A tyrosine on a surface loop is the landmark of this site, with a glutamine and a leucine on either side and a valine- and glycine-containing loop nearby. The target is a carboxypeptidase regulatory-like domain-containing protein from Jeongeupia, and the binder is a 63-residue miniprotein. All structures and binding effects here come from prediction, with nothing measured in a laboratory.

Target sequence: MKRMPRQLIQTALVVSLATPAIALAGPLPEVQHSAQGIAYISGGVGDEEASAIRAAAGDYNVRLLLTGKQGQYLANAHIQVLDAKGKPVVDATADGPYFYMKLKPGKYQLVATLDERPQQRMLQVAKQGSRSVHLTW

Starting binder: MRLREVTEAEFRALAEEFRRRHPGDVEPYPPFAGPDGSVRYWAIRYRDRAGRTRTELFLRRRR

Co-folded model of the target and the binder:
């Protein structure tokens, strides 16, 4: 009569249905890694995706927001990050207005290009702390 | 840089046009809020011929 353990059935159902925390924050975009091992995410298309990226901000020490001059979200910017020797450590397309990355300590040049219009920023990344950079076109 | 403003009807027509033009997945999104919460957007995410994910953003015009 006790062929189905209640713990297994309830645990499986509760875990499957109880992951509403994913629904509240929405699916986080897939973490990507550059050829040089730098973790980054990008997205923000849709309320759930934007909320999930903002909730993950603590995992990244350089956080880009990409907008037009009136504050409108933009996508498809080409993001390059060059180290002190001028070598790229990130070279990716932003999948939405947010682009977050975890850079190792050091000095970098950020080059962000949208519609053939480049912008450049110098970044100094410390061992602790974070930097938010708002780029507008 | 200025985004195109479109109504829901125009956005639905654009989504159909994107499906005709692009070989991969085309995913139109329901309207969503911008950074200050007052401006609403439409988006179409699609895969171009090189296999890259692309995102087109539009401002939502209410009428």
């Amino acid at each position: 009569m006790k062929r189905m353990p209640r713990q297994l059935i309830q645990t499986a159902l509760v875990v499957s249905l109880a992951t509403p925390a994913i629904a509240l924050a929405g699916p986080l975009p897939e973490v990507q890694h550059s050829a040089q091992g730098i973790a980054y995410i990008s997205g923000g298309v849709g309320d759930e995706e934007a909320s999930a990226i903002r909730a993950a901000a603590g995992d990244y020490n350089v956080r880009l927001l990409l907008t037009g001059k009136q504050g409108q979200y933009l996508a498809n910017a080409h993001i390059q990050v060059l180290d002190a020797k001028g070598k790229p450590v990130v070279d990716a397309t932003a999948d939405g207005p947010y682009f977050y990355m975890k850079l190792k300590p050091g000095k970098y040049q950020l080059v962000a290009t949208l519609d053939e219009r480049p912008q450049q920023r110098m970044l100094q990344v410390a061992k602790q702390g974070s930097r938010s950079v708002h780029l507008t076109w | 840089m200025r985004l195109r403003e479109v109504t829901e009807a125009e956005f639905r027509a654009l989504a159909e046009e994107f499906r005709r033009r692009h070989p991969g997945d085309v995913e139109p999104y329901p309207p969503f809020a911008g950074p200050d919460g007052s401006v609403r957007y439409w988006a179409i995410r699609y895969r171009d011929r090189a296999g890259r994910t692309r995102t087109e953003l539009f401002l939502r015009r209410r009428r």

Each variant is made from and compared with the reference, the best design so far. All changes are in the binder.

## Variant 1

Problem: Can the loop take a smaller hydrophobic side chain, Phe32Leu?

Solution: This variant is a poorer predicted binder. Phe32 rests against target Val45, Gly46 and Tyr73, whereas the leucine version cannot be placed reliably. The broad ring probably helps seat this loop in the starting design.

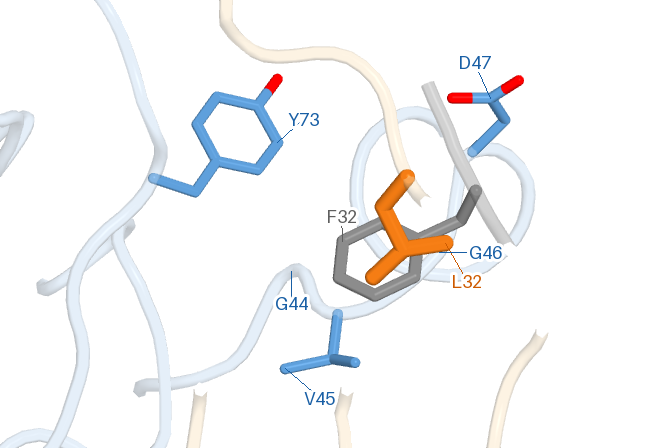
Phe32Leu near target Val45, Gly46 and Tyr73, with the old side chain gray, the new one orange and target residues blue. Here and below, any dashes link polar atoms that lie close in one sampled model; a bond that most other predictions lack is treated as absent in the text.

## Variant 2

Problem: What does Pro31Lys do in the same loop?

Solution: It is expected to reduce affinity. Pro31 has no lasting target contact, yet with lysine the binding arrangement becomes uncertain. Lost contacts cannot explain this; proline's rigidity may matter in these surroundings.

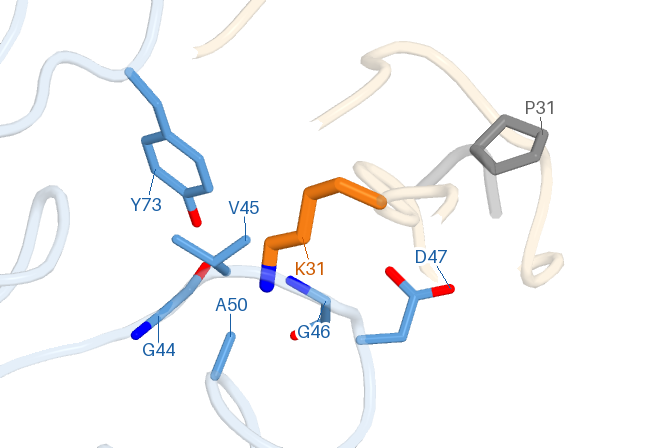
Pro31Lys, overlaid on the earlier pose, near target Val45, Gly46 and Asp47.

## Variant 3

Problem: How does Tyr41Asn, in the second strand, fare?

Solution: Predicted binding is about unchanged. Asparagine gives up tyrosine's packing against target Gln72 and Tyr73 but keeps the hydrogen bond to the Tyr73 backbone. New contacts may compensate: binder Pro35 reaches target Leu65 and Thr67, and binder Val39 reaches Gln72.

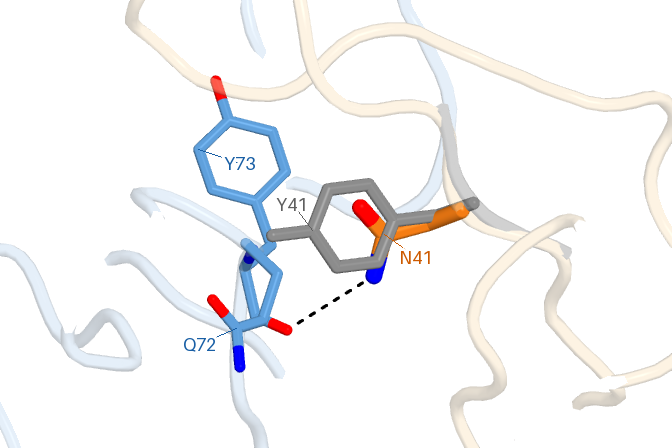
Tyr41Asn beside target Gln72 and Tyr73, with the old binder overlaid on the new pose.

## Variant 4

Problem: What follows from Met1Gln at the N-terminus?

Solution: Expected affinity stays much the same. Met1 nestles against target Leu74, Leu114, Asp115 and Trp137, with backbone hydrogen bonds to Gln72 and Trp137. Glutamine only grazes Gln72, so those extensive contacts appear dispensable.

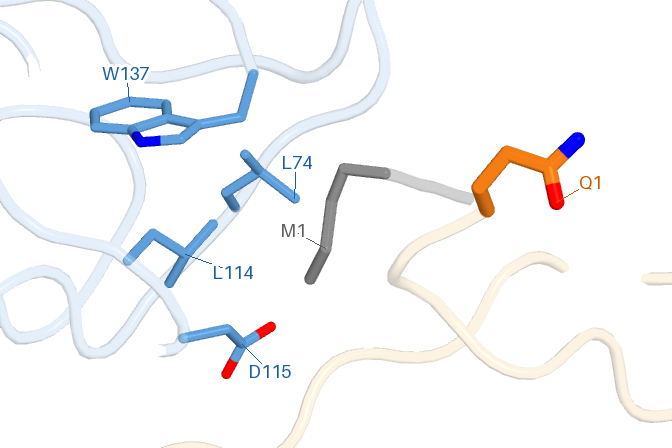
Met1Gln near target Leu74, Leu114, Asp115 and Trp137.

## Variant 5

Problem: Does removing the neighboring charge with Arg2Asn matter?

Solution: The variant is predicted to bind about as well. Both residues merely brush target Gln72, leaving little to gain or lose.

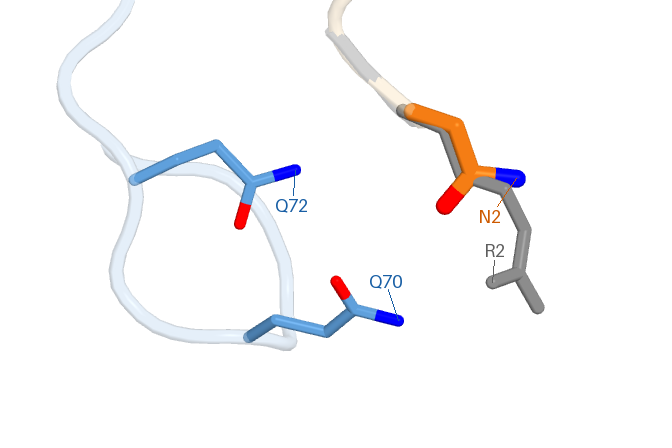
Arg2Asn near target Gln70 and Gln72.

## Variant 6

Problem: How does the short, branched side chain of Phe32Val perform?

Solution: It is predicted to bind worse. As with leucine, no dependable arrangement replaces the ring's contacts with target Val45, Gly46 and Tyr73. Hydrophobicity alone seems insufficient here in the starting design.

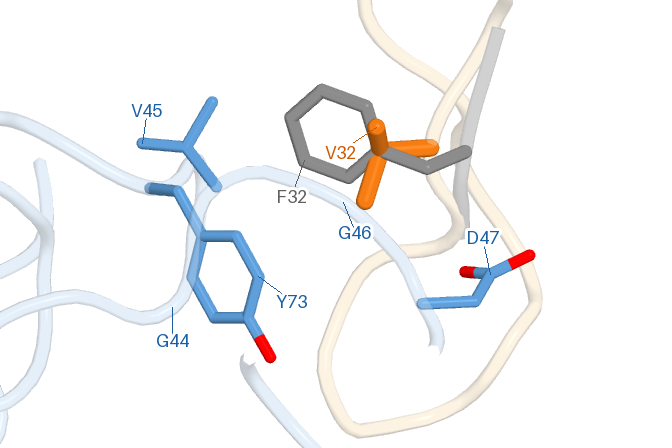
Phe32Val, overlaid on the earlier pose, near target Val45, Gly46 and Tyr73.

## Variant 7

Problem: What happens with Phe32Leu + Gly37Arg + Tyr41Gln + Leu57Phe?

Solution: The combination is a better predicted binder and becomes the reference. In the third strand, Phe57 retains leucine's contacts with target Tyr73, Leu74 and Ala75 and extends to Pro97. Gln41 preserves tyrosine's packing and its bond to the Tyr73 backbone. Leu32 keeps only target Gly46, and loop residue Arg37 finds no steady partner.

Elsewhere, binder Tyr29 gains target Gly46 and binder Pro35 gains Leu65 and Thr67, while hydrogen bonds from binder Ala33 to Asp47 and binder Arg45 to Asp95 disappear. The larger ring at 57 may offset the smaller residue at 32, but no change can be credited separately.

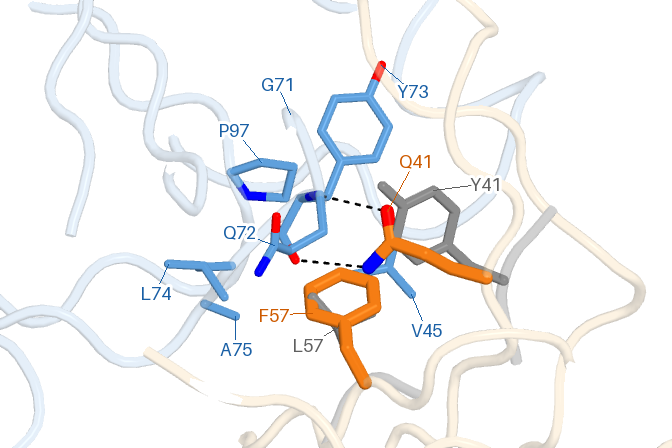
Leu57Phe and Tyr41Gln near target Gln72, Tyr73, Leu74, Ala75 and Pro97.

## Variant 8

Problem: What is the effect of Gly34Gln + Phe57Leu?

Solution: The pair is expected to reduce affinity, and the complex is no longer modelled with confidence. Loop residue Gly34 only skims target Gly71 and Tyr73, while Phe57 covers Tyr73, Leu74, Ala75 and Pro97. Losing the ring is a plausible cause, though glutamine could also disturb the loop.

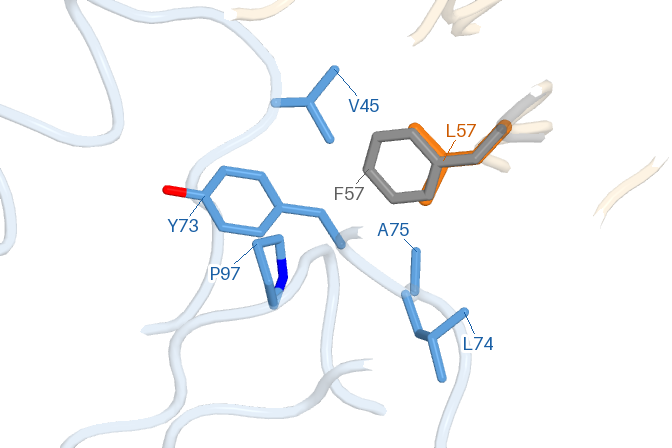
Phe57Leu near target Tyr73, Leu74, Ala75 and Pro97.

## Variant 9

Problem: How do the strands respond to Gln41Glu + Arg45Tyr + Thr55Val + Phe57Tyr?

Solution: The variant is predicted to bind far worse and has no trustworthy placement. Glutamate lacks the amide hydrogen that Gln41 probably donates to the target's Tyr73 backbone, and tyrosine cannot replace binder Arg45's salt bridge to target Glu49. Val55 removes a hydrogen-bonding hydroxyl, while Tyr57 adds one at a largely nonpolar contact. Their individual effects remain unresolved.

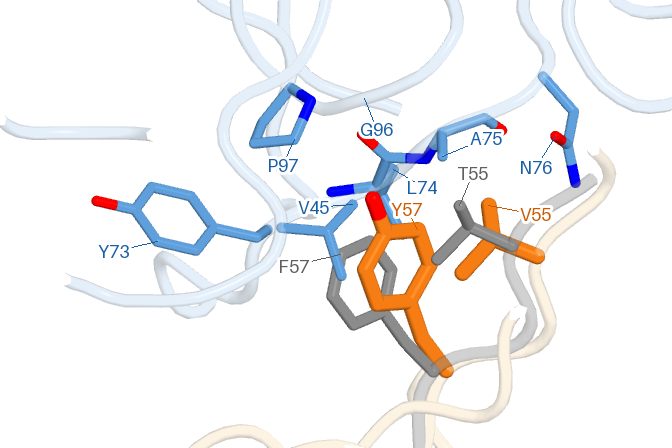
Phe57Tyr and Thr55Val, overlaid on the earlier pose, near target Val45, Tyr73, Ala75 and Asn76.

## Variant 10

Problem: What comes of Val39Ile + Thr55Val?

Solution: Together they are expected to enhance affinity, and both are carried forward. The longer Ile39, in the loop, adds target Gln70 to valine's contacts with Gly71 and Gln72. Val55 loses threonine's bond to the target's Asp95 backbone but still sits against Val45 and Ala75, with its own backbone bonded to Asn76. Those nonpolar neighbors may suit valine, although either change could supply the gain.

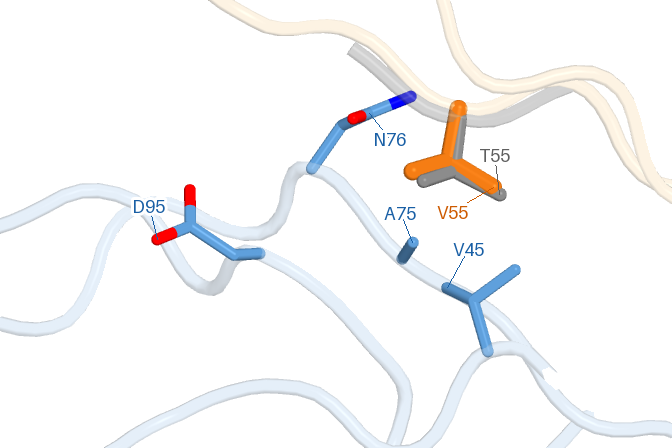
Thr55Val near target Val45, Ala75, Asn76 and Asp95.

## Variant 11

Problem: What does Leu3Ile + Gln41Tyr do?

Solution: This is a much poorer predicted binder, with an unresolved binding position. In the reference, Leu3 lies against target Gln72 and Leu74, and Gln41 against Gln72 and Tyr73. Tyr41 fits the starting design, so the trouble may be isoleucine's branching or tyrosine's bulk in altered surroundings.

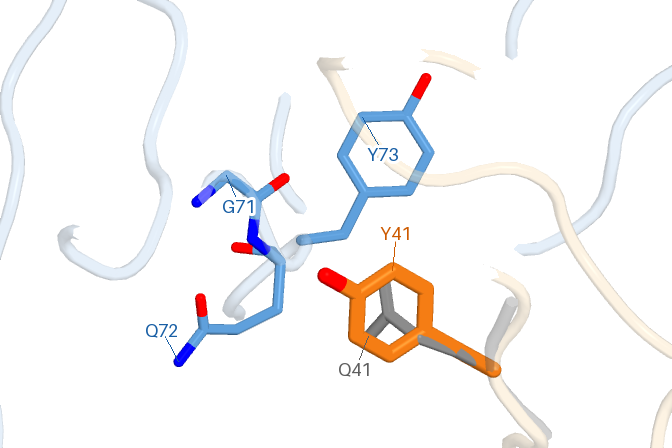
Gln41Tyr, overlaid on the earlier pose, beside target Gly71, Gln72 and Tyr73.

## Variant 12

Problem: Does trimming the loop with Ala33Gly make a difference?

Solution: Predicted affinity holds roughly steady. Either residue makes only glancing contact with target Asp47 and Tyr73, so the methyl group seems unimportant. Binder Pro35 picks up target Gly71 without evident benefit, and Ala33 stays.

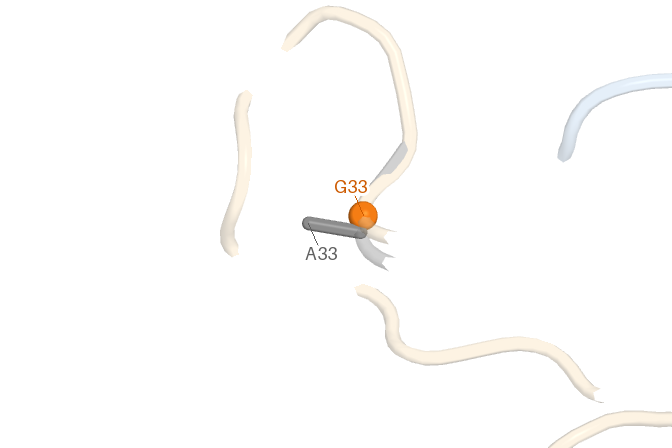
Ala33Gly, with no target residue close enough to be drawn.

## Variant 13

Problem: How does the adjacent change, Gly34Asn, fare?

Solution: It is predicted to bind better and becomes the reference. Where glycine hardly meets the target, asparagine leans on Gly71 and hydrogen-bonds to its backbone, although binder Pro35 loses target Thr67. A short amide appears well matched to this backbone; the longer glutamine in variant 8 was never examined alone.

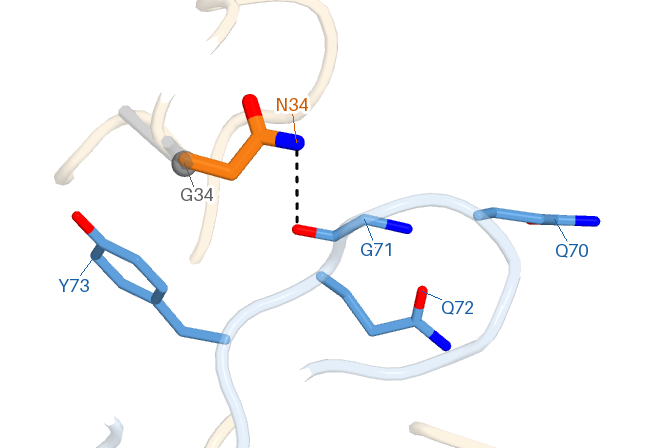
Gly34Asn beside target Gln70, Gly71, Gln72 and Tyr73.

## Variant 14

Problem: What results from Tyr29His + Pro31Lys?

Solution: The pair makes a better predicted binder and is kept. His29, in the first strand, holds target Val45 but releases Gly46. Lys31 forms a backbone-to-backbone hydrogen bond with target Asp47, plausibly using the amide hydrogen that proline lacks. Binder Ala33 also bonds to Asp47, and Asn34 gains target Tyr73. The contrast with variant 2 suggests that lysine's value depends on its neighbors.

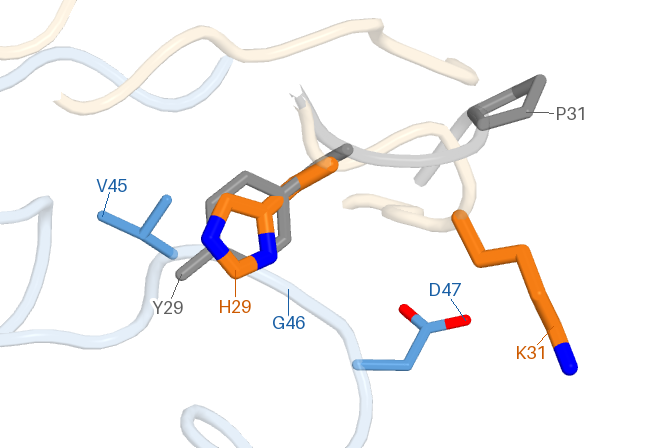
Tyr29His and Pro31Lys near target Val45, Gly46 and Asp47.

## Variant 15

Problem: What happens when His29Tyr restores the original ring?

Solution: The change is expected to reduce affinity sharply. Tyrosine touches target Gly46 as well as Val45, so added contact is no guarantee of improvement. Tyr29 with Lys31 also fares poorly in variant 2, suggesting that this loop arrangement needs the smaller histidine.

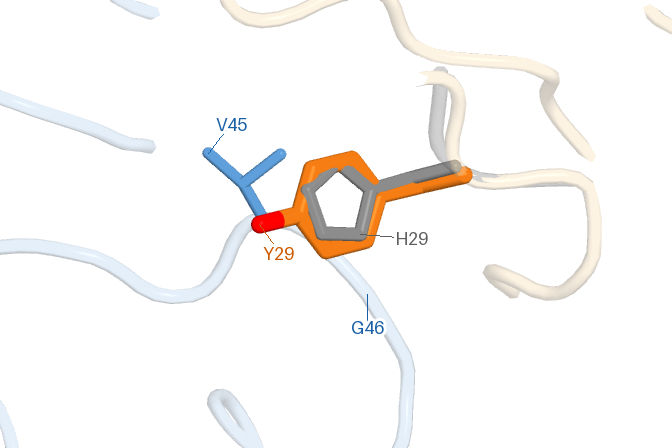
His29Tyr beside target Val45 and Gly46.

## Variant 16

Problem: Can the loop take an aromatic residue through Lys31Tyr?

Solution: The variant is predicted to bind much worse. The backbone bond to target Asp47 is lost, and tyrosine only grazes Gly46 and Asp47, though binder Pro35 gains target Leu65. The ring may displace the loop, and lysine's positive charge may better suit the nearby aspartate.

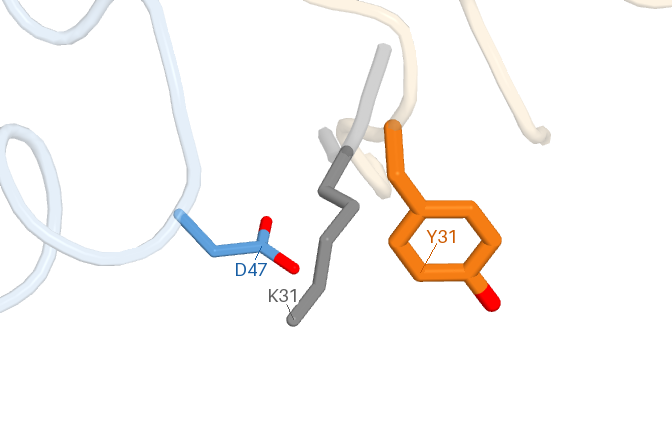
Lys31Tyr near target Asp47.

## Variant 17

Problem: What does the charge reversal Glu56Lys do in the third strand?

Solution: It yields a better predicted binder, the new reference. Neither residue contacts the target steadily, and binder Phe57 even loses target Pro97, so contacts do not explain the gain. An effect on the binder's fold or overall charge is possible.

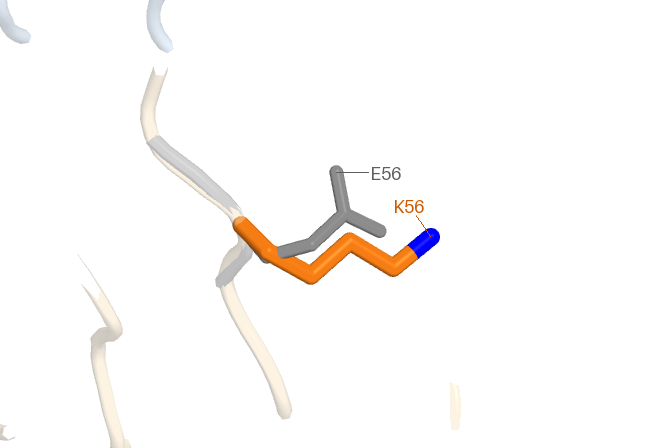
Glu56Lys, with no target residue close enough to be drawn.

## Variant 18

Problem: How does Lys31Met + Phe57Leu compare?

Solution: Expected affinity falls steeply. Met31 trades the backbone bond to target Asp47 for packing against Val45 and Tyr73. Binder Leu32 leaves Gly46 and Tyr73 and bonds to Asp47 through its backbone, while Ala33 loses its own bond there. Leu57 keeps target Leu74 and Ala75 but misses Tyr73. Both the rearranged loop and the missing ring could contribute.

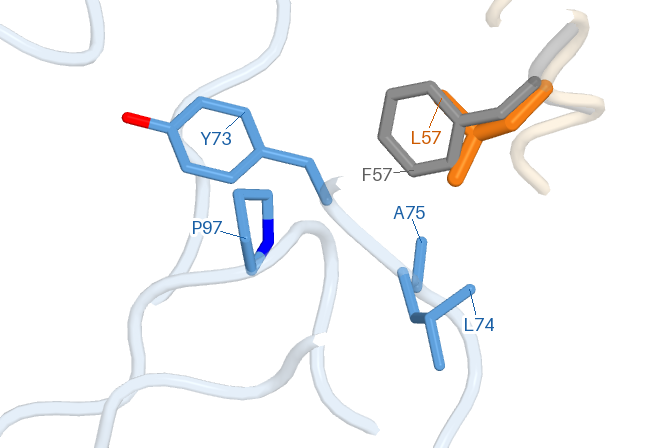
Phe57Leu near target Tyr73, Leu74, Ala75 and Pro97.

## Variant 19

Problem: What is the outcome of Leu3Ala + Lys31Glu + Val55Leu + Phe57Trp?

Solution: This is a far poorer predicted binder, with no reliable docking position. Alanine shortens the side chain that meets target Gln72 and Leu74, and glutamate brings negative charge near Asp47. Leucine and tryptophan may crowd the surface around target Val45, Tyr73 and Ala75. Any of these could be responsible.

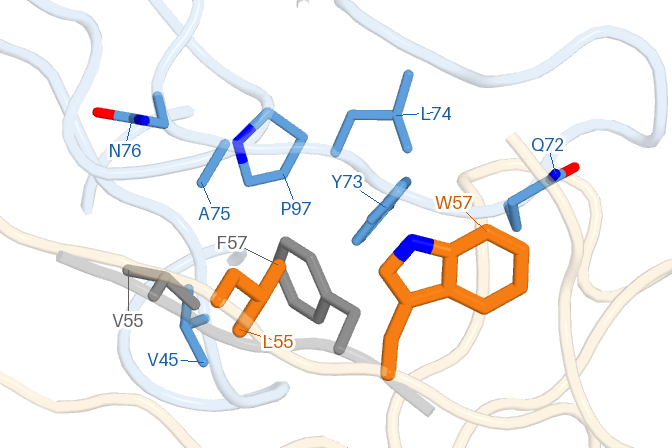
Val55Leu and Phe57Trp near target Val45, Tyr73, Leu74 and Ala75.

## What this target wants

Variant 17 is the best design overall. It is predicted to bind far better than the start, through a confidently modelled interface in which binder Arg37 now forms a salt bridge with target Asp47.

Final binder: MRLREVTEAEFRALAEEFRRRHPGDVEPHPKLANPDRSIRQWAIRYRDRAGRTRVKFFLRRRR

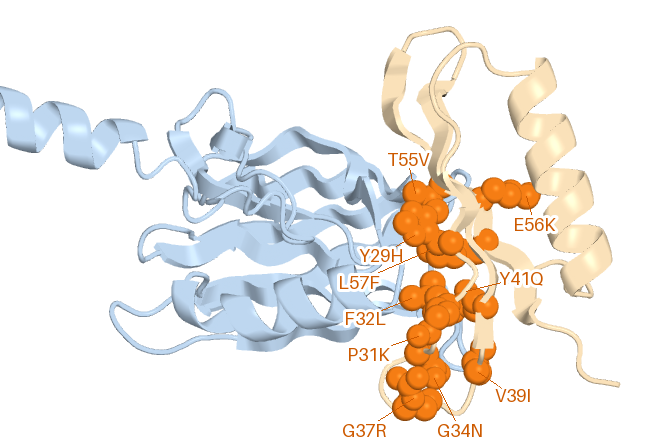
The final complex, with the target pale blue, the binder pale orange and side chains that differ from the start as orange spheres.

The predictions favor moderately sized hydrophobic residues along the target's Gln70 to Ala75 stretch and Val45: binder Phe57, Val55, Ile39 and Leu3, with Leu32 acceptable in the later designs. They favor neutral amides at binder positions 34 and 41, bonding to the backbones of target Gly71 and Tyr73. Near target Val45 and Asp47, they favor His29 paired with Lys31, whose backbone bonds to the aspartate. Binder Arg37 and Arg45 complement target Asp47 and Glu49, though neither is examined alone, and lysine is preferred to glutamate at 56. Positions 1, 2 and 33 tolerate the changes tried.

The clearest things to avoid are tyrosine at 31, tyrosine at 29 alongside Lys31, and shrinking Phe32 alone in the starting design. Replacing Phe57 or Leu3, or placing glutamate at 31 or 41, also accompanies poorer predicted binding, but only in combination with other changes.